The target is a four helix bundle protein from Flavobacteriaceae.

Target sequence: MKNKNVHFSFEDLKVYQKALDFVDVVYDLTHTFPKHEQYNLSSQFHRAAVSIALNVAEGHGDSNAQFNRFLQIAKNSVNECVVCNTIAFRRG

Starting minibinder sequence: WNKIFLKAAIDLVEELLKLIRKRKAEKNPDDSEEDIKEGDQLEKDFAAIKKQLEGMLKRVEAQ

Predicted structure:
Amino acid sequence: MKNKNVHFSFEDLKVYQKALDFVDVVYDLTHTFPKHEQYNLSSQFHRAAVSIALNVAEGHGDSNAQFNRFLQIAKNSVNECVVCNTIAFRRG
Amino acid sequence: WNKIFLKAAIDLVEELLKLIRKRKAEKNPDDSEEDIKEGDQLEKDFAAIKKQLEGMLKRVEAQ
């Protein structure tokens, strides 16, 4: 990372690193899914988890309006990850 | 693995909450009244999600 010119970068880095850590957990989890579930449920779960990291990174902008917009998307993606986890648990 | 997922989710949501609270404290004068209300609602929503996740983790740990 070379061009970090925002004075809140340390906290944004922590959030981004936690988002990447969460993505790693989701990928590790879905790796254990049965083959049929890996294609359908895993794809949905991965997409949602990655969306959190992307929106955290993009929401790191100058205006709070833009920050709020990306965080709304991230919130929805967190809820989607919880739903995917619940589905996986119910299917064994 | 359910514990691992829940702990990772809680850690992430907590960092998001910290960021939201820090940006709210900055009180940007360019923010509209609607932007401020949206920020307040986001803080409430993520706090509720964290509490729900913590409840789920507690139930998993009790089993």

All structures and binding outcomes here are computed predictions, not measurements.

## Mutant 1

Q: How does F46Y change the starting binder's affinity for the target?

A: It is predicted to stay about the same. In the binder's second helix, phenylalanine rests against target K75. Tyrosine also reaches L71 and hydrogen-bonds to both residues' backbones, without evident benefit. The starting design remains the current lead.

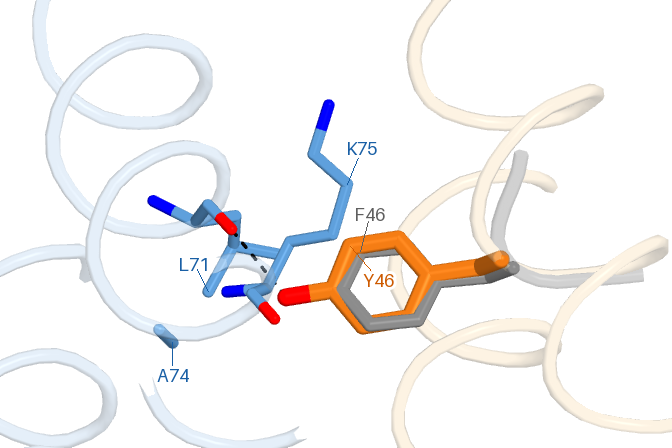
F46Y beside target L71, A74 and K75, with the old side chain gray, the new one orange and the target's residues blue. Here and below, any dashes link polar atoms that lie close in one sampled model; some don't hold up in repeat predictions, and the text doesn't count them.

## Mutant 2

Q: How does L16V/E26D compare with the current lead?

A: Predicted affinity matches closely, so neither swap is kept. In the first helix, V16 holds target V15 and adds L71, while the shorter D26 loses target F8. These changes may be minor or may cancel.

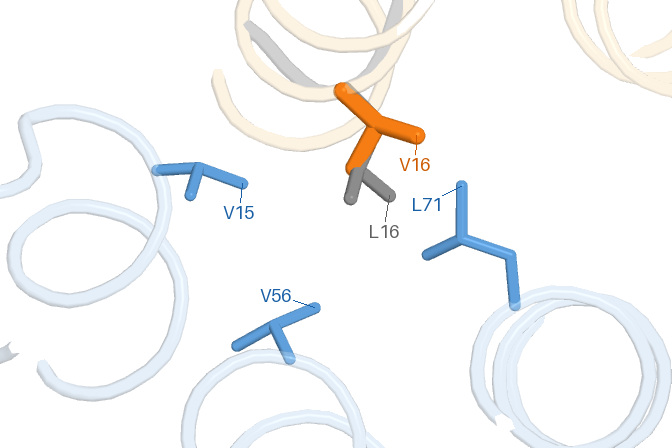
L16V with target V15, V56 and L71.

## Mutant 3

Q: Say we engineer in W1I/F5R. Gain, loss, or no real change in binding?

A: A predicted loss. F5, in the first helix, nestles among target F22, V26, F45, C81 and V82. Arginine trades these for V25, L29 and a hydrogen bond to N85, while the binder's first residue loses target L29. A charge probably suits that greasy pocket poorly, though neither swap is isolated.

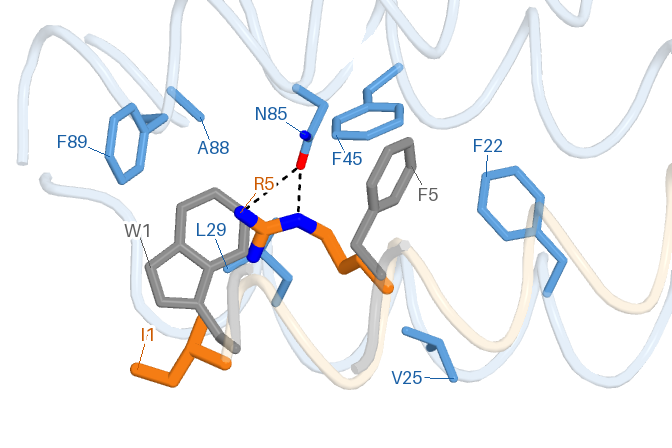
W1I/F5R with target F22, V25, L29, F45 and N85.

## Mutant 4

Q: What does E15A/L42Y do to affinity?

A: Little change is expected, and the current lead stands. Alanine gives up target K18 but retains V15. In the second helix, Y42 keeps leucine's contacts with target N68, L71 and Q72 and adds K75.

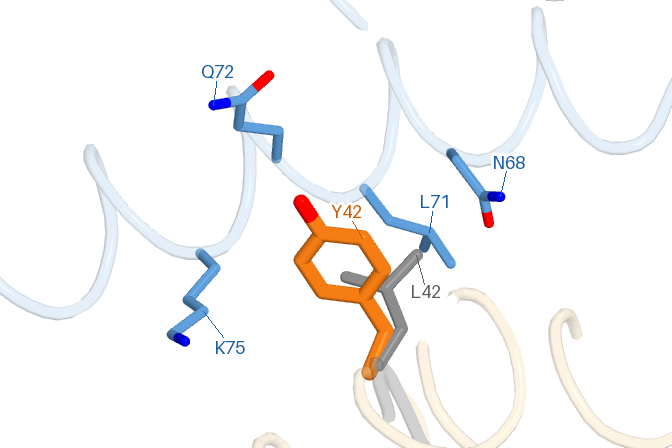
L42Y with target N68, L71, Q72 and K75.

## Mutant 5

Q: How does N2W/L42T measure up to the current lead?

A: Its predicted binding falls short. W2 lies against target N85, T86 and F89 but loses asparagine's hydrogen bond to N85. The smaller T42 hydrogen-bonds to target Q72 and leaves N68, as do binder D35 and E38. Either site could be responsible.

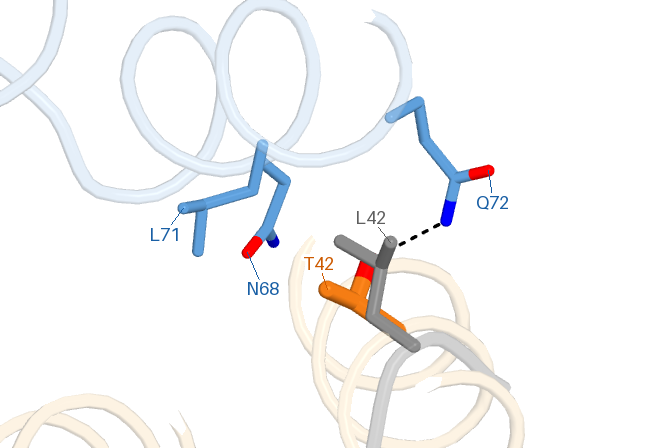
L42T with target N68, L71 and Q72.

## Mutant 6

Q: Suppose we introduce G39M/F46Y. Gain, loss, or neither?

A: A predicted gain, and this becomes the current lead. In the second helix, G39 only grazes target N68, whereas methionine spans N64, F67 and N68. Y46 again bonds to the backbone of target L71 and K75. Since F46Y alone is neutral, methionine filling empty space is the likely cause, perhaps with tyrosine's help.

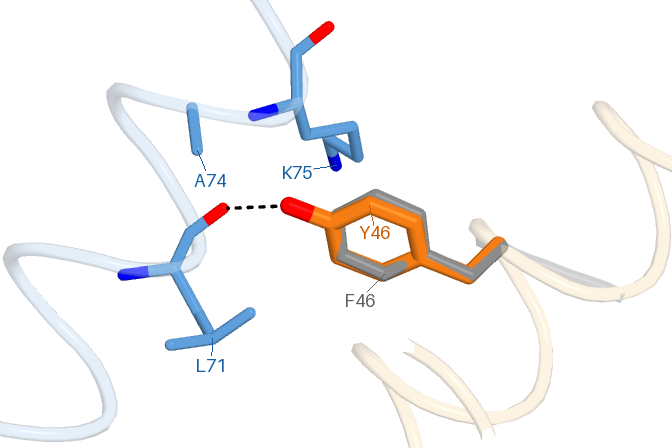
F46Y with target L71, A74 and K75.

## Mutant 7

Q: How does N2Q affect affinity?

A: The prediction is essentially unchanged, so N2 stays. At the start of the first helix, either amide hydrogen-bonds to target N85 and touches F89, and the extra length seems to add nothing.

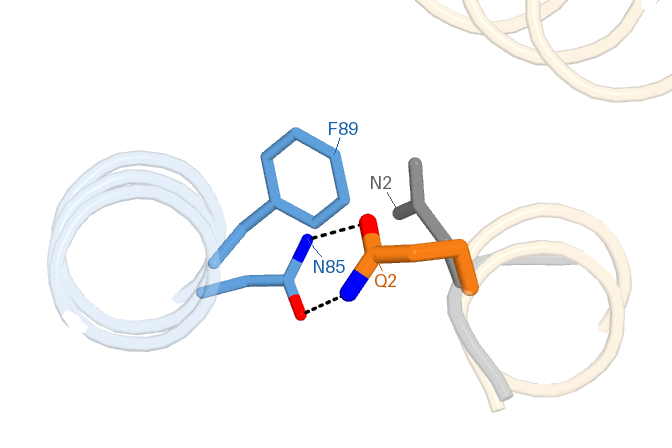
N2Q with target N85 and F89.

## Mutant 8

Q: Where does F5W/I49D stand against the current lead?

A: Below it in predicted affinity. Tryptophan keeps the pocket contacts and extends to target V25 and L29. In the second helix, D49 forms a salt bridge with target K75, but binder D45 loses its own. The ring may be too bulky, or the acid may merely relocate a bridge while sacrificing a nonpolar side chain.

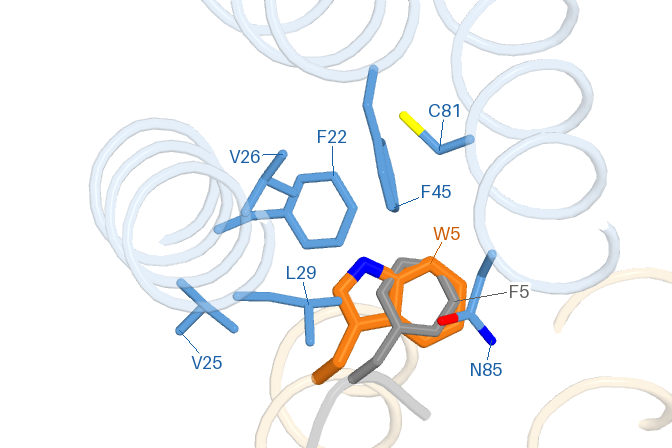
F5W with target F22, V25, L29, F45 and C81.

## Mutant 9

Q: Say we make F5N. Does binding rise, fall, or hold?

A: It is predicted to fall. Asparagine touches only target V25, abandoning F22, F45, C81, V82 and N85. Binder W1 moves onto target F22 and V82 without making up the difference. This lone swap suggests that phenylalanine's nonpolar fit matters.

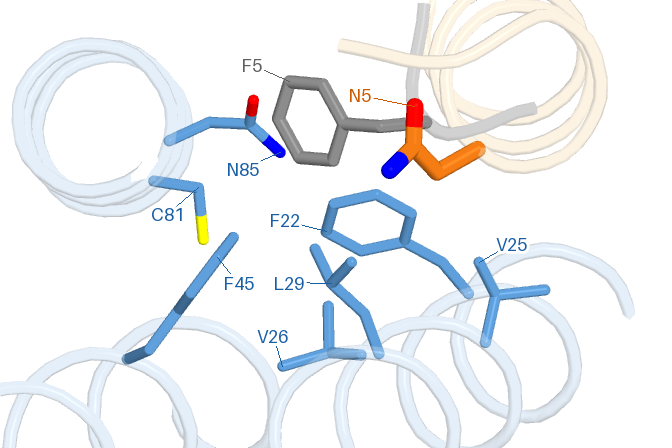
F5N with target F22, V25, F45, C81 and N85.

## Mutant 10

Q: How does A8G/K27V change affinity?

A: It is predicted to rise, and both swaps join the current lead. In the first helix, G8 loses alanine's contact with target V25 and just brushes F22. In the loop, V27 skims target N64, where lysine has no lasting contact. Binder W1 shifts to hydrogen-bond with target T86, but the contacts do not clearly explain the gain.

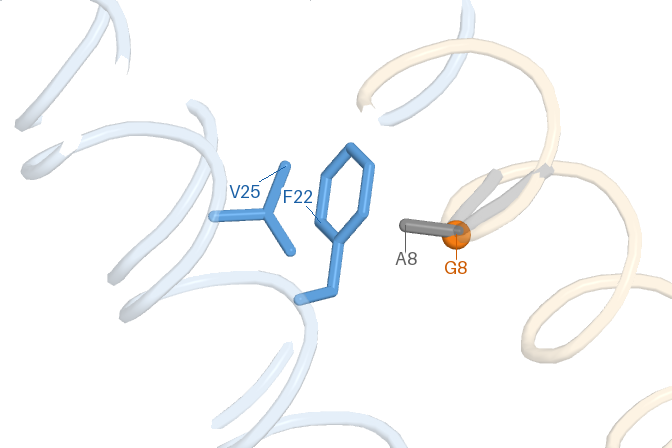
A8G with target F22 and V25.

## Mutant 11

Q: In this new setting, how does N2Q compare with the current lead?

A: It falls short in predicted binding. Here N2 touches target L29 and makes a backbone hydrogen bond with N85. Q2 bonds to N85 but meets F89 instead of L29, and binder W1 loses target N85 and T86. The previously neutral swap may now disturb a differently seated chain end.

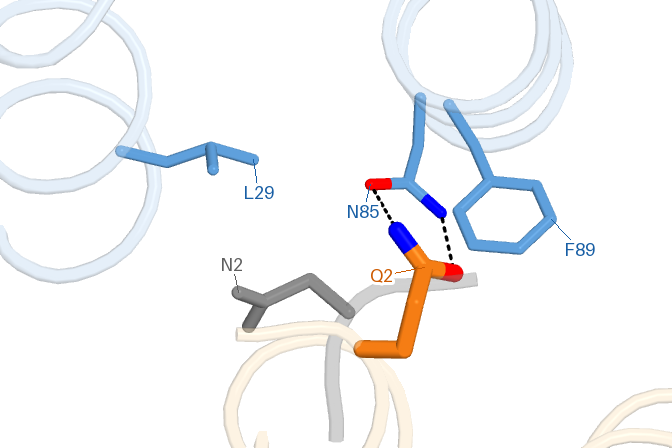
N2Q with target L29, N85 and F89.

## Mutant 12

Q: Suppose we try E15A alone. Gain, loss, or no real change?

A: No real change is predicted, and E15 stays. Alanine keeps target V15, loses K14 and K18, and removes a negative charge near target E11. Less repulsion may offset less contact.

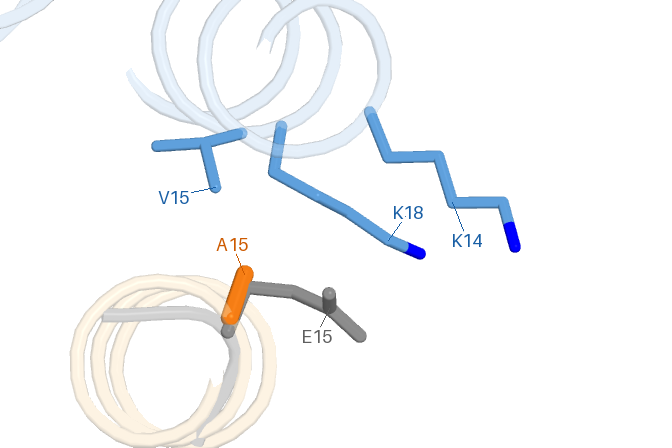
E15A with target K14, V15 and K18.

## Mutant 13

Q: What happens to affinity with R23N/E38D?

A: It is predicted to drop sharply. R23, late in the first helix, hydrogen-bonds to target N64 and the loop backbone at D62 and S63. Asparagine keeps only the contact with target F67, while D38 nearly lets go of target N68. Losing arginine's reach and bonds is the likelier cause, though both swaps could contribute.

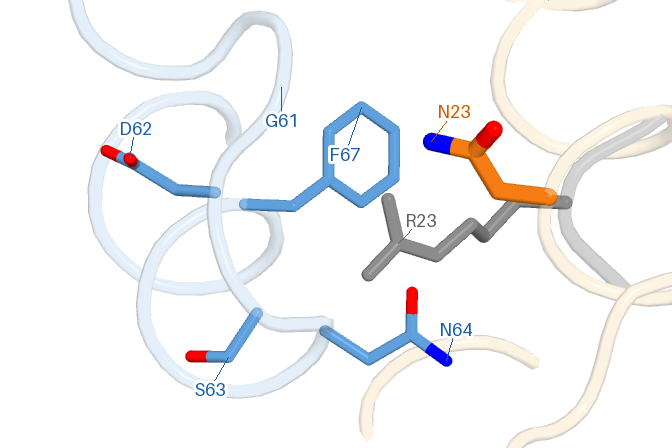
R23N with target G61, D62, S63, N64 and F67.

## Mutant 14

Q: How does D45N fare against the current lead?

A: The two are close in predicted affinity, so D45 stays. Asparagine, in the second helix, still lies against target K75 but cannot form the salt bridge, which therefore seems to contribute little.

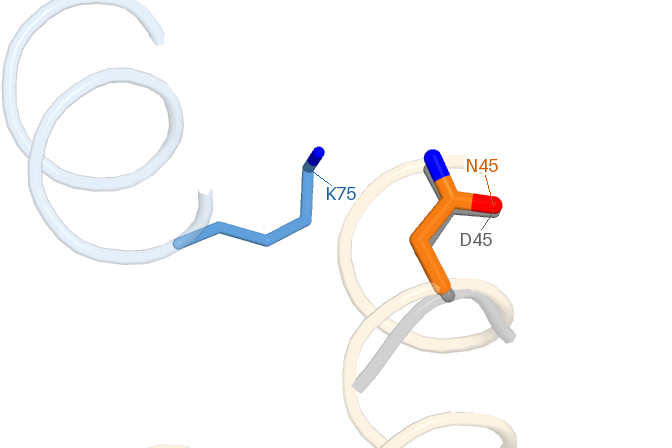
D45N with target K75.

## Mutant 15

Q: Say we build L16R/M39V. Gain, loss, or neither?

A: A large predicted loss. L16 sits against nonpolar target V15 and L71. Arginine leaves L71, reaches V56 and bonds to the I52 backbone, probably burying its charge at a cost. The shorter V39 loses target N64 and F67 and scarcely reaches N68. Both swaps may hurt.

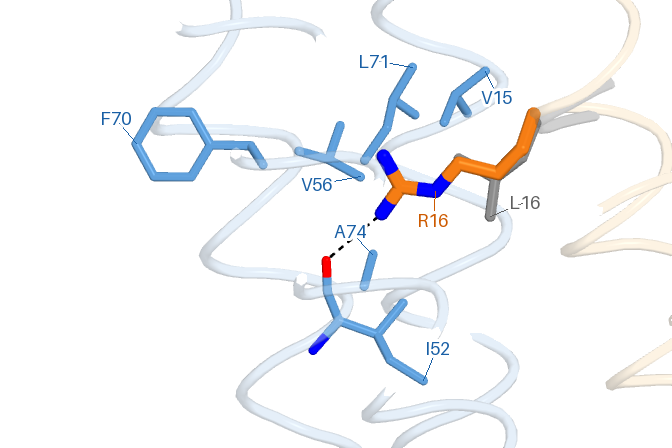
L16R with target V15, I52, V56 and L71.

## Mutant 16

Q: How does L16Y/E38Q alter affinity?

A: It is expected to fall. Tyrosine keeps target V15 but exchanges L71 for F70 and A74, while Q38 preserves the contact with target N68. A bulky, polar-tipped ring may fit poorly at position 16, although that swap is not isolated.

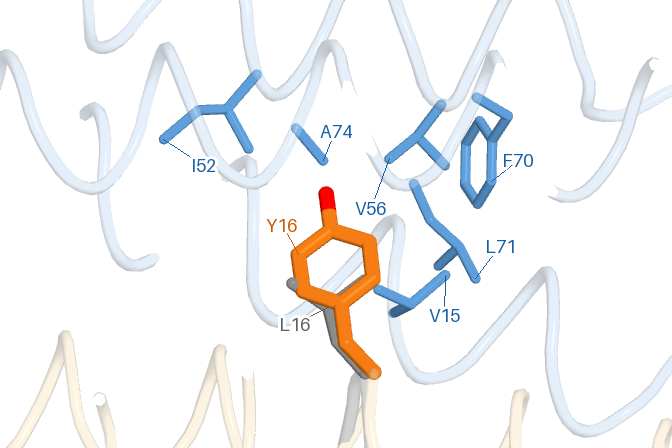
L16Y with target V15, F70, L71 and A74.

## Mutant 17

Q: How does E15A/E38D compare with the current lead?

A: Predicted binding is similar, and neither swap is kept. A15 retains only target K18, and D38 largely withdraws from target N68. That E38D is tolerated here points further to R23N as the trouble in mutant 13.

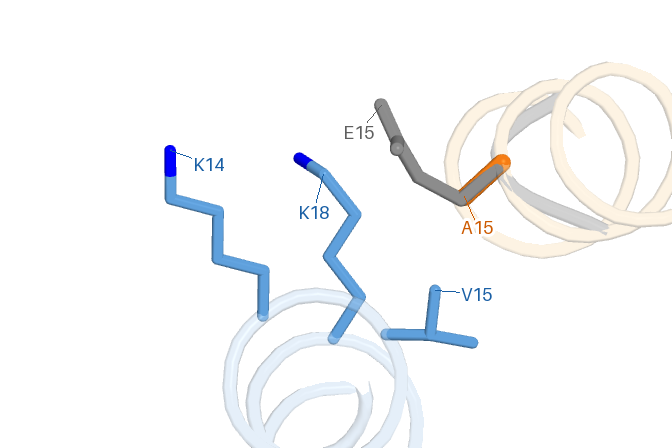
E15A with target K14, V15 and K18.

## Mutant 18

Q: Suppose we introduce W1S. Gain, loss, or no real change?

A: A predicted gain, and the swap is kept. Tryptophan touches target N85 and hydrogen-bonds to T86, whereas serine merely skims F89. Binder N2 leaves target L29 for F89 while still bonding to N85, and binder K22 gains a salt bridge with target E11. A smaller first residue may let its neighbour settle better.

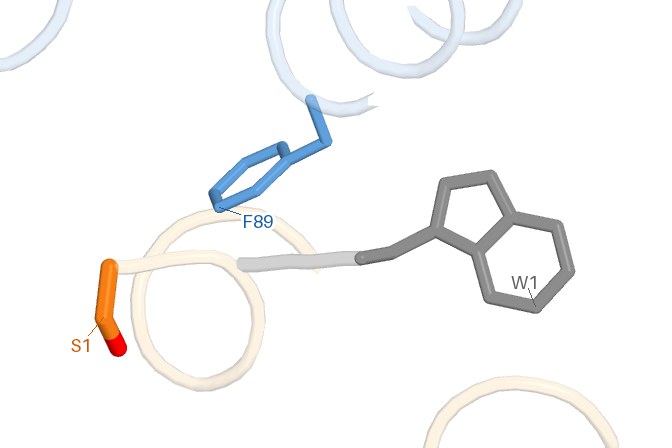
W1S near target F89, with the old binder laid onto the new pose.

## The final design

Mutant 18 is the best overall. It carries W1S/A8G/K27V/G39M/F46Y and is predicted to bind far better than the start, with a confidently modelled interface.

Final sequence: SNKIFLKGAIDLVEELLKLIRKRKAEVNPDDSEEDIKEMDQLEKDYAAIKKQLEGMLKRVEAQ

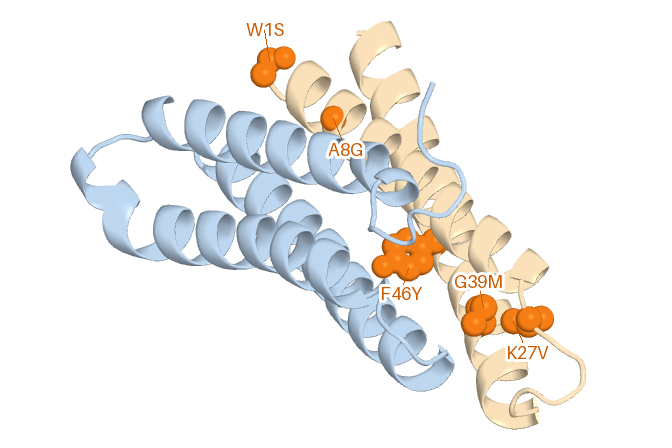
The whole final complex, with the target pale blue, the binder pale orange and side chains that differ from the start as orange spheres.

## What this target wants

On the binder's first helix, the predictions favor phenylalanine at 5 for the pocket around target F22, F45 and V82, a modest aliphatic side chain at 16 beside target V15, and arginine at 23 to reach target N64 and the preceding loop. On the second helix, they favor methionine at 39 against target N64, F67 and N68, accompanied here by tyrosine at 46. They also favor serine over tryptophan at 1, asparagine at 2, and the G8/V27 pair.

The binder's charges at 15 and 45 appear dispensable. The swaps to avoid, several judged only in pairs, are polar or oversized residues at 5, charged or bulky ones at 16, and shorter side chains at 23 and 39.